User: How can a small protein grip a surface where exposed hydrocarbon side chains lie among polar groups that water already satisfies? My target is a Retrotransposon Copia-like N-terminal domain-containing protein from Solanaceae, and I have a 93-residue minibinder.

Target: MSNLSKLEFVALDVTGKNYLSWVLNAEIHLAAKGFDATITQGNEASSQDKAKTMIFIHHHLDEGLKIEYLTVKDSLELWTDLKERYDHLKATMLPTARYE

Starting binder: SERKRREEFADKLLEKFLKIIEEEFKKFDVETESEKEFAEDLKEQIKEVVNFIKEFVKESDESEKEMYKKFKTKLKKGIKAAKEMLKSYRKSQ

Backbone model:
Amino acid sequence: MSNLSKLEFVALDVTGKNYLSWVLNAEIHLAAKGFDATITQGNEASSQDKAKTMIFIHHHLDEGLKIEYLTVKDSLELWTDLKERYDHLKATMLPTARYE
Amino acid sequence: SERKRREEFADKLLEKFLKIIEEEFKKFDVETESEKEFAEDLKEQIKEVVNFIKEFVKESDESEKEMYKKFKTKLKKGIKAAKEMLKSYRKSQ
């Protein structure tokens, strides 16, 4: 239990600067726990598995993102919203993408 | 000895995955210095994931064959995602 920090990964930064590593680590973790279905369209995941996924994702969001997504109550919805935000916006929000 | 085998598997997996990363990123079509820096950042992020996989494998109860297959697939998906992010980055310039 106390060694879970070796398996932790950095919370998703609001800017998305670590999004690629974050999304891959999150998917690996969820797959290892058997929770792939909770983030898959058309899933048959149990309410319990969805709740565990919600807790997991929130645990790995920075505080600003936790607050921003408090009203999203479904794991697939949360996952999809984050991916839409950062899959596209990350390419424009990375430090090098802010050329002004 | 079982622990030693797990550590040897984890090390071998890391070596193989780092090779795949380097080989695949060499194929990326980068046109500008900015794109090169962006691609290098993405490569480093994938390397961080591979280090995470190495640590996970050392502690997992799953078979080595299943883990290697599963994580190799995930690695290739991540490299594909990196390629798409570079493409989007270029369009945003």
């Amino acid at each position: 239990m106390s060694n879970l920090s070796k398996l932790e990964f950095v919370a998703l930064d609001v800017t998305g600067k670590n999004y690629l590593s974050w999304v891959l680590n999150a998917e690996i973790h969820l797959a290892a726990k058997g929770f792939d279905a909770t983030i898959t369209q058309g899933n048959e995941a149990s309410s319990q598995d969805k709740a565990k996924t919600m807790i997991f994702i929130h645990h790995h969001l920075d505080e600003g993102l936790k607050i921003e997504y408090l009203t999203v109550k479904d794991s697939l919805e949360l996952w999809t919203d984050l991916k839409e935000r950062y899959d596209h916006l990350k390419a424009t929000m990375l430090p090098t993408a802010r050329y002004e | 000895s079982e622990r030693k085998r797990r550590e040897e598997f984890a090390d071998k997996l890391l070596e193989k995955f780092l090779k795949i990363i380097e080989e695949e990123f060499k194929k990326f079509d980068v046109e500008t210095e900015s794109e090169k820096e962006f691609a290098e950042d993405l490569k480093e992020q994938i390397k961080e994931v591979v280090n995470f996989i190495k640590e996970f494998v050392k502690e997992s109860d799953e078979s080595e064959k299943e883990m290697y297959k599963k994580f190799k697939t995930k690695l290739k998906k991540g490299i594909k995602a990196a390629k798409e992010m570079l493409k989007s980055y270029r369009k945003s310039q």

Model: It has to bury nonpolar surface without leaving polar groups short of partners. All structures and binding changes here are computed predictions, not laboratory measurements. Each candidate is compared with the parent sequence, the best binder so far.

User: Take leucine 42 to asparagine, phenylalanine 71 to glutamine and tyrosine 89 to phenylalanine. Binder Leu42 rests on target Leu20 and binder Phe71 on target Ile28, while Tyr89 has no regular partner. Would these substitutions compromise the hold?

Model: Yes, probably severely. No reliable bound arrangement emerges. Making nonpolar contacts polar is a plausible cause, though the three effects cannot be separated.

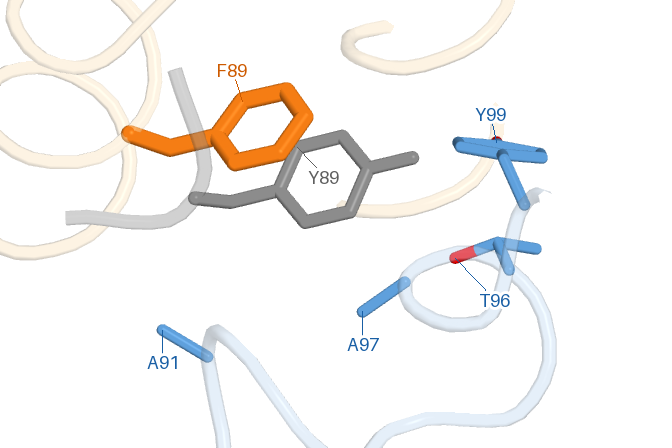
Tyrosine 89 to phenylalanine, overlaid on the earlier pose, with the old side chain gray, the new one orange and target Ala91, Thr96, Ala97 and Tyr99 blue. Each close-up shows one of several predicted models, with close polar atoms joined by dashes; some don't hold up in repeat predictions, and the text doesn't count them.

User: In binder helix 3, Lys74 grazes target Leu24, Glu27 and Ile28. Is lysine 74 to methionine a downgrade?

Model: No, it is a predicted upgrade and becomes the parent sequence. Met74 settles against target Leu24, although some helix 2 contacts are lost. An uncharged chain probably suits this nonpolar patch better.

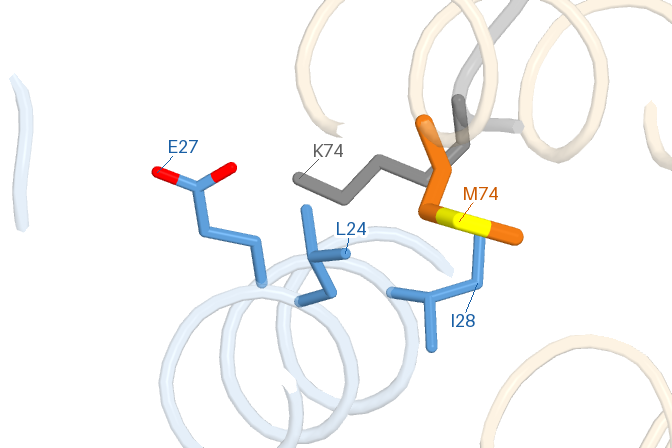
Lysine 74 to methionine, beside target Leu24, Glu27 and Ile28.

User: Gln45, in binder helix 2, hydrogen-bonds to the backbone of target Lys17, Leu20 and Ser21. Would glutamine 45 to phenylalanine raise or lower binding?

Model: Lower it sharply, the prediction says, leaving no dependable pose. The ring cannot make those hydrogen bonds, which likely explains the loss.

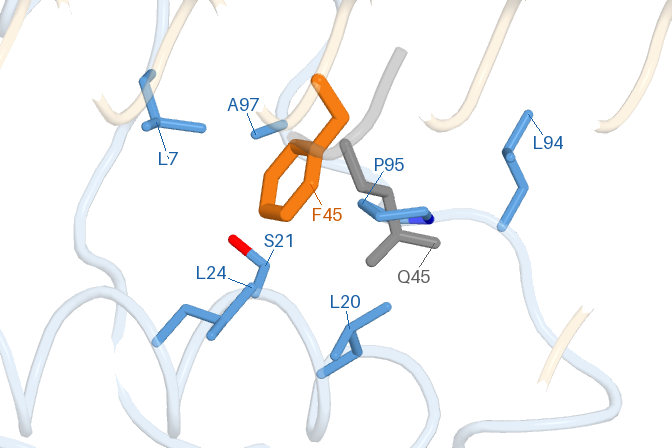
Glutamine 45 to phenylalanine, with target residues including Leu20, Ser21 and Leu24.

User: Phe52, also in binder helix 2, brushes target Glu8 and Asn25. Where does phenylalanine 52 to tyrosine land?

Model: On par in the predictions, so the parent sequence stays. Tyr52 lies more firmly against target Asn25, but the hydroxyl alone seems to add little.

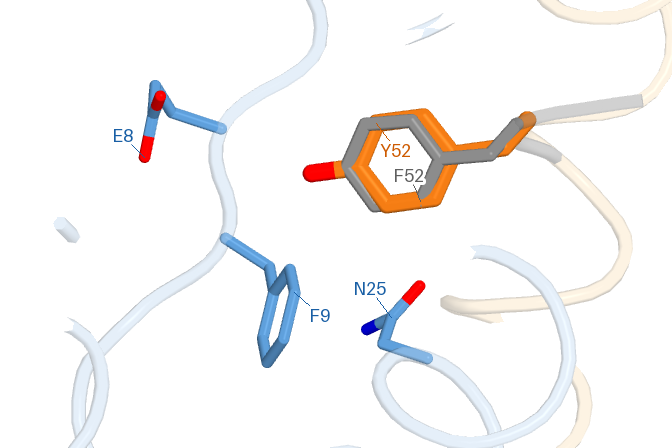
Phenylalanine 52 to tyrosine, near target Glu8, Phe9 and Asn25.

User: Would phenylalanine 52 to isoleucine, at that same light contact, compromise the hold?

Model: Yes, it is expected to weaken. Ile52 only skims target Leu7 and Asn25, and the binder shifts, pulling its Val49 off target Ser21 and Asn25. A flat ring may seat this helix better than a shorter, branched chain.

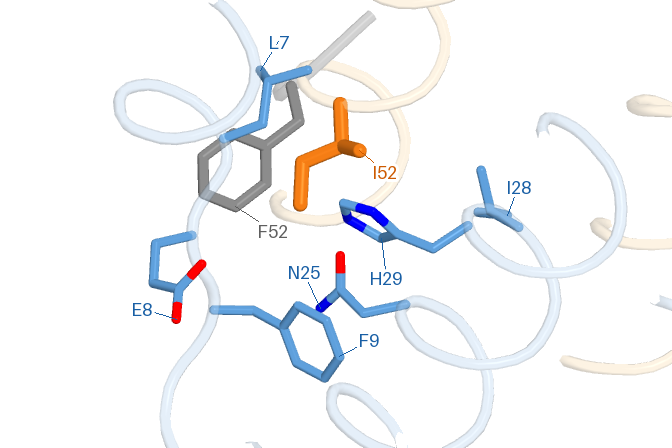
Phenylalanine 52 to isoleucine, with target residues including Leu7, Asn25 and Ile28.

User: Binder Phe38 lies against target Leu94, binder Glu59 grazes target Ser2, Asn3 and Leu4, and binder Ser92 brushes target Ala91. Is combining phenylalanine 38 to leucine, glutamate 59 to asparagine and serine 92 to alanine a downgrade?

Model: Yes, a predicted downgrade. Leu38 scarcely reaches target Leu94, the other two lose touch, and the pose moves. Shortening these side chains may remove peripheral support, but none can be blamed individually.

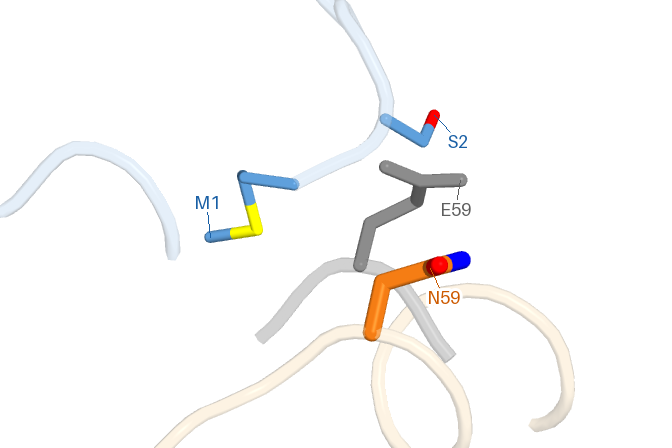
Glutamate 59 to asparagine, with the old binder overlaid on the new pose, near target Met1 and Ser2.

User: Binder Met74 sits against target Leu24. Would methionine 74 to alanine raise or lower binding?

Model: Modelled binding falls a long way. Ala74 hardly reaches target Leu24 and Ile28, and the binder shifts, its Lys70 gaining a hydrogen bond to the backbone of target Ala31. A methyl group is probably too small to fill the space.

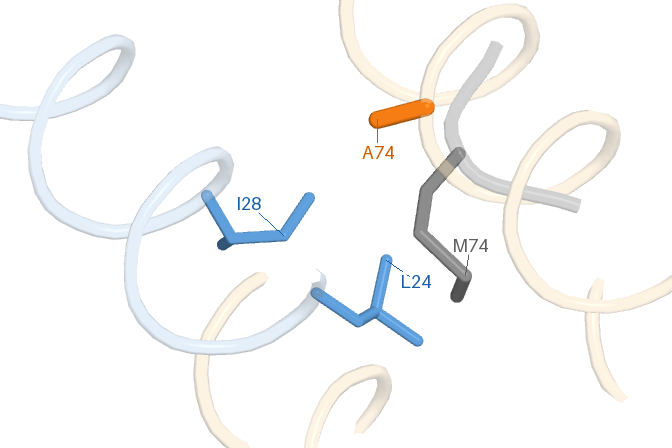
Methionine 74 to alanine, beside target Leu24 and Ile28.

User: Leu18, in binder helix 1, has no lasting contact with the target. Where does leucine 18 to lysine land?

Model: Level with the parent sequence, as computed, and it is not kept. Lys18 finds no partner either, presumably because it lies outside the interface.

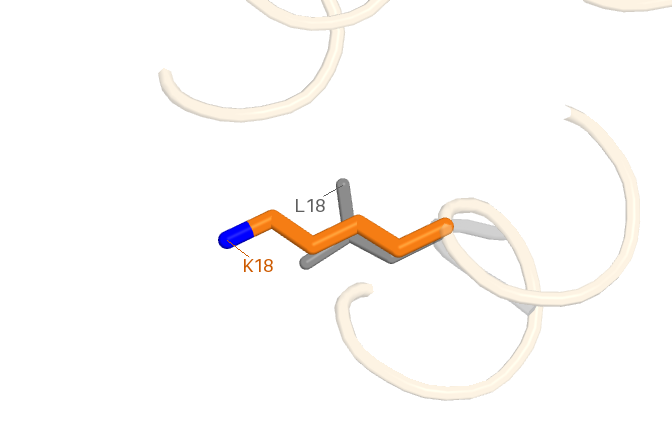
Leucine 18 to lysine, with no target residue close enough to draw.

User: Glu62, in a binder loop, just reaches target Ala32. Would glutamate 62 to histidine loosen the hold?

Model: Yes, that is the prediction. His62 has no consistent partner, and binder Phe56 leaves target Ile28 while binder Phe52 meets target His29. These contacts do not clearly explain the decline.

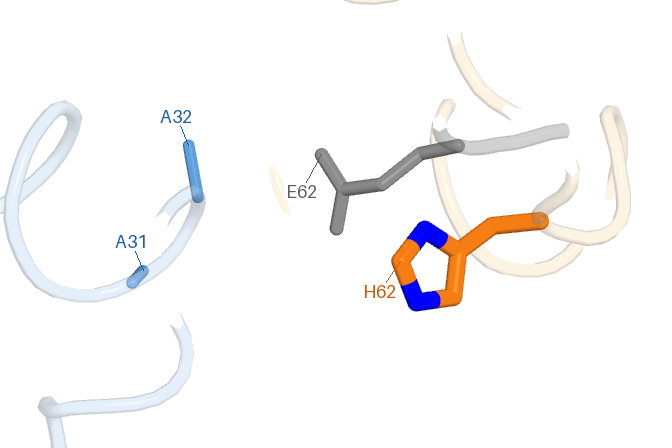
Glutamate 62 to histidine, near target Ala31 and Ala32.

User: Consider phenylalanine 52 to tyrosine, alanine 81 to methionine and tyrosine 89 to phenylalanine. Binder Phe52 skims target Glu8 and Asn25; in binder helix 3, Ala81 grazes target Leu20 and Tyr89 rests on target Ala91. Is this candidate a downgrade?

Model: No, a computed upgrade, and all three enter the parent sequence. Tyr52 hydrogen-bonds to the backbone of target Glu8, Met81 covers target Tyr19, Leu20 and Val23, and Phe89 meets target Ala91 and Leu94. Extra nonpolar burial may be the reason. Tyr52 alone makes little difference, so the gain seems to need at least one of the others.

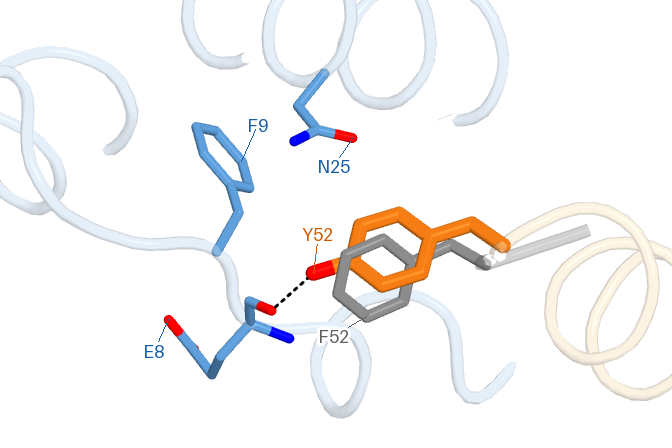
Phenylalanine 52 to tyrosine within the combined candidate, near target Glu8, Phe9 and Asn25.

User: Ser88, in binder helix 3, touches target His88. Would serine 88 to glutamate raise or lower binding?

Model: Neither; predicted binding is about unchanged, and serine stays. Glu88 only brushes the histidine, apparently forming no useful pairing.

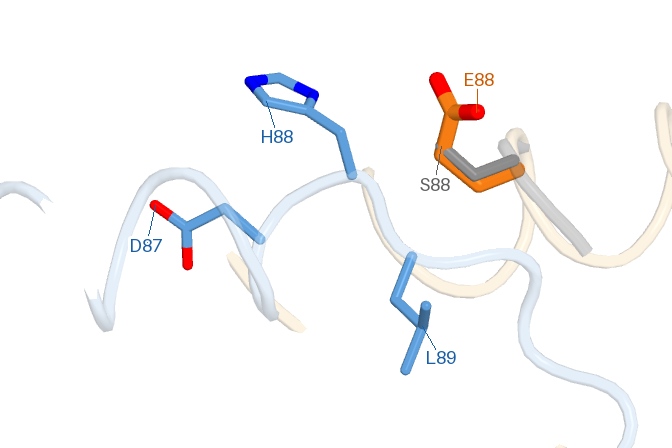
Serine 88 to glutamate, near target Asp87, His88 and Leu89.

User: Binder Val49 contacts target Ser21, Leu24 and Asn25, binder Met74 contacts target Leu24, and binder Ala82 grazes target Leu20. Where does a candidate with valine 49 to tyrosine, methionine 74 to leucine and alanine 82 to tryptophan land?

Model: On par by prediction, so it is not adopted. Tyr49 lies on target Leu24 and Ile28, Leu74 meets target Glu27 and Ile28, and Trp82 still only grazes target Leu20. Hydrogen bonds are both gained and lost elsewhere, perhaps cancelling out.

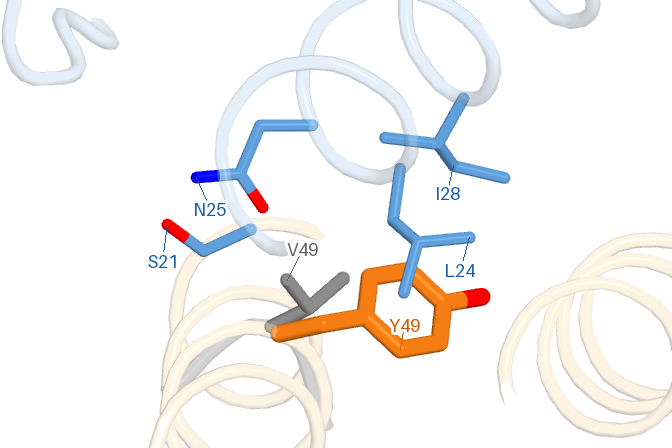
Valine 49 to tyrosine, beside target Ser21, Leu24, Asn25 and Ile28.

User: Phe56, in binder helix 2, spreads over target Leu4, Leu7, Ile28, His29 and Ala32. Would phenylalanine 56 to valine compromise the hold?

Model: Unlikely; the hold is predicted to tighten, and this becomes the parent sequence. Val56 keeps target Leu4, Leu7 and Ile28. Binder Tyr52 gains target Phe9 and Ile28, and binder Ile53 also reaches that isoleucine. The smaller side chain may let its neighbours settle closer.

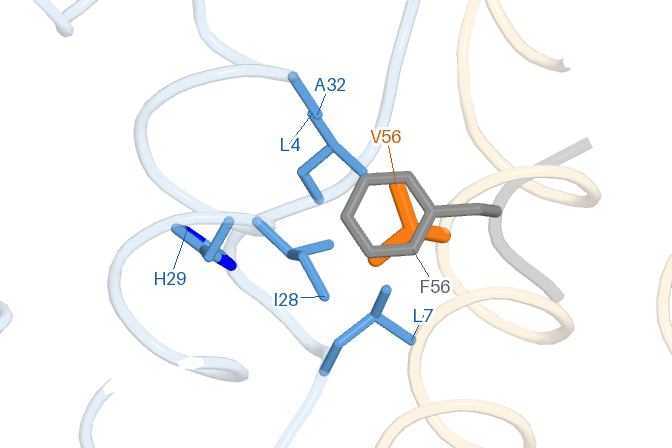
Phenylalanine 56 to valine, among target Leu4, Leu7, Ile28, His29 and Ala32.

User: Binder Ala82 lightly touches target Leu20. Should alanine 82 to histidine count as a downgrade?

Model: Yes, a large one in the predictions, with no trustworthy pose. Size alone is a poor explanation, since tryptophan is tolerated here alongside other substitutions. A polar ring beside leucine may be costly, but the contacts leave this unresolved.

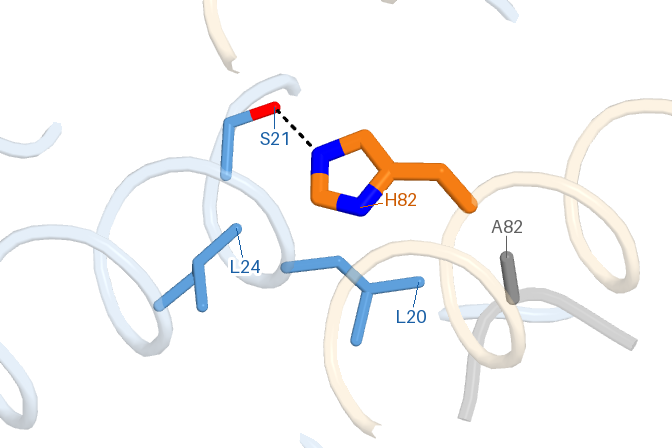
Alanine 82 to histidine, near target Leu20, Ser21 and Leu24.

User: Binder Ser34 has no regular partner, binder Glu55 meets target Leu7, and binder Met74 now covers target Glu27, Ile28 and Ala31. Would serine 34 to alanine, glutamate 55 to leucine and methionine 74 to phenylalanine together raise or lower binding?

Model: Neither is expected, so the parent sequence stands. Leu55 and Phe74 keep the same partners, and Ala34 has none. The replacements probably offer comparable nonpolar surface.

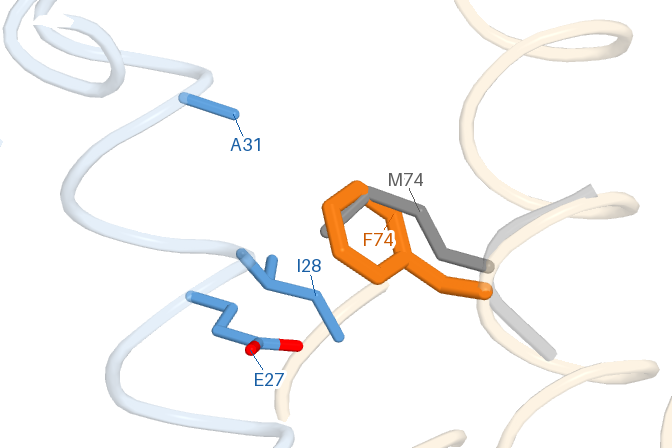
Methionine 74 to phenylalanine, beside target Glu27, Ile28 and Ala31.

User: Binder Gln45 still bonds to the backbone of target Lys17, Leu20 and Ser21. Where does glutamine 45 to serine land?

Model: Far below the parent sequence, with no convincing complex predicted. Serine can form hydrogen bonds but is probably too short to bridge those groups.

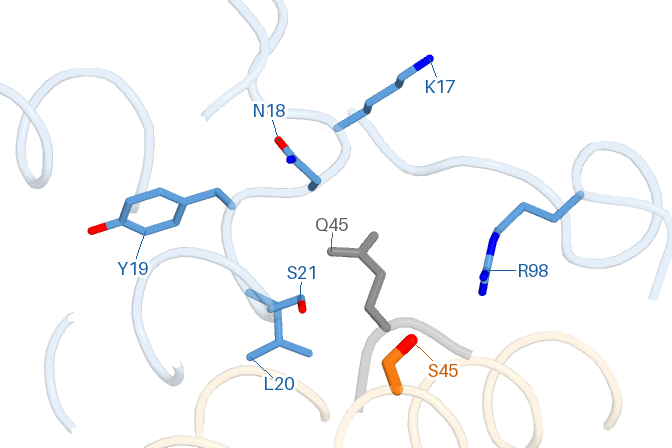
Glutamine 45 to serine, with target Lys17 through Ser21 and Arg98.

User: Would glutamine 45 to aspartate, facing that same backbone, compromise the hold?

Model: Yes, the modelled hold weakens. Asp45 merely skims target Leu20 and Ser21 without the hydrogen bonds, and binder Leu42 loses target Leu20. Aspartate is shorter and lacks the amide's donor group, both likely handicaps.

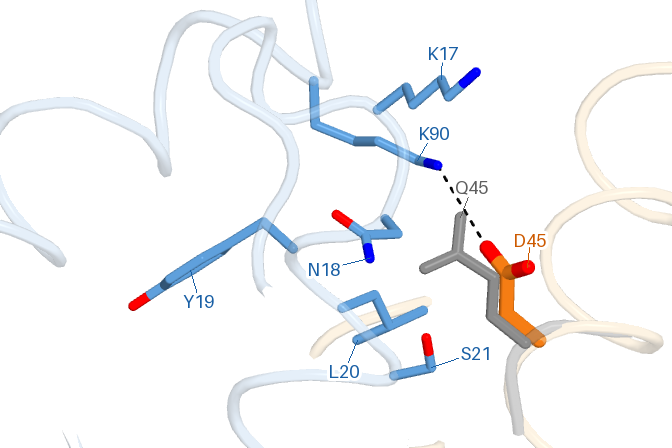
Glutamine 45 to aspartate, with target Lys17 through Ser21 and Lys90.

User: Ser34, in binder helix 2, makes no sustained contact. Is serine 34 to leucine a downgrade?

Model: No, essentially a lateral move in the predictions, and it is not kept. Leu34 also stays unengaged, so it probably buries nothing useful.

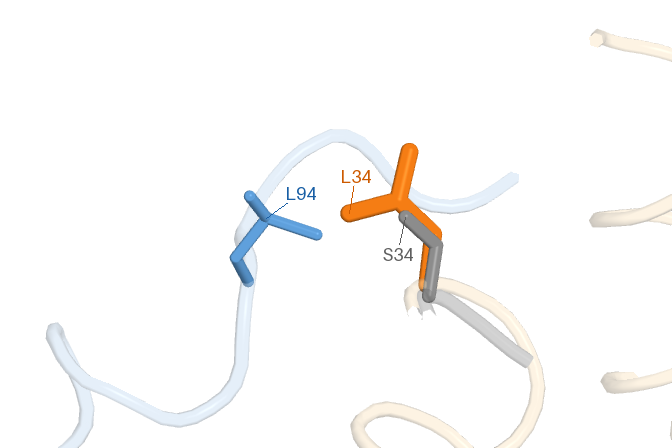
Serine 34 to leucine, near target Leu94.

User: Which design comes out best?

Model: The one carrying lysine 74 to methionine, phenylalanine 52 to tyrosine, alanine 81 to methionine, tyrosine 89 to phenylalanine and phenylalanine 56 to valine. It is predicted to bind far better than the start, with a confidently modelled interface.

Final binder: SERKRREEFADKLLEKFLKIIEEEFKKFDVETESEKEFAEDLKEQIKEVVNYIKEVVKESDESEKEMYKKFKTMLKKGIKMAKEMLKSFRKSQ

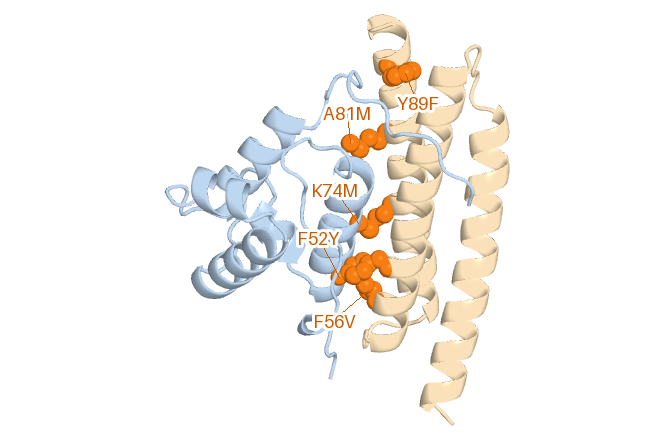
The final complex, with the target pale blue, the binder pale orange and side chains that differ from the start as orange spheres.

User: What does this target want from a binder?

Model: The predictions favor a polar anchor within broad nonpolar packing. The anchor is binder Gln45, whose amide reaches the backbone of target Lys17, Leu20 and Ser21. Around it, binder Leu42, Ile46, Met81 and Met85 cover target Leu20, while binder Val49 meets target Leu24 and binder Phe89 meets target Leu94.

Binder Tyr52, Ile53, Val56, Phe71 and Met74 gather around target Ile28. Here the predictions favor an aromatic ring at 52, where tyrosine also hydrogen-bonds to target His29, a compact nonpolar residue at 56 and a substantial one at 74.

They argue against replacing binder Gln45, shrinking position 74 to alanine, and placing isoleucine at 52 or histidine at 62 or 82. Making 42 and 71 polar, or trimming 38, 59 and 92, also looks unfavorable, though that evidence comes only from combined substitutions.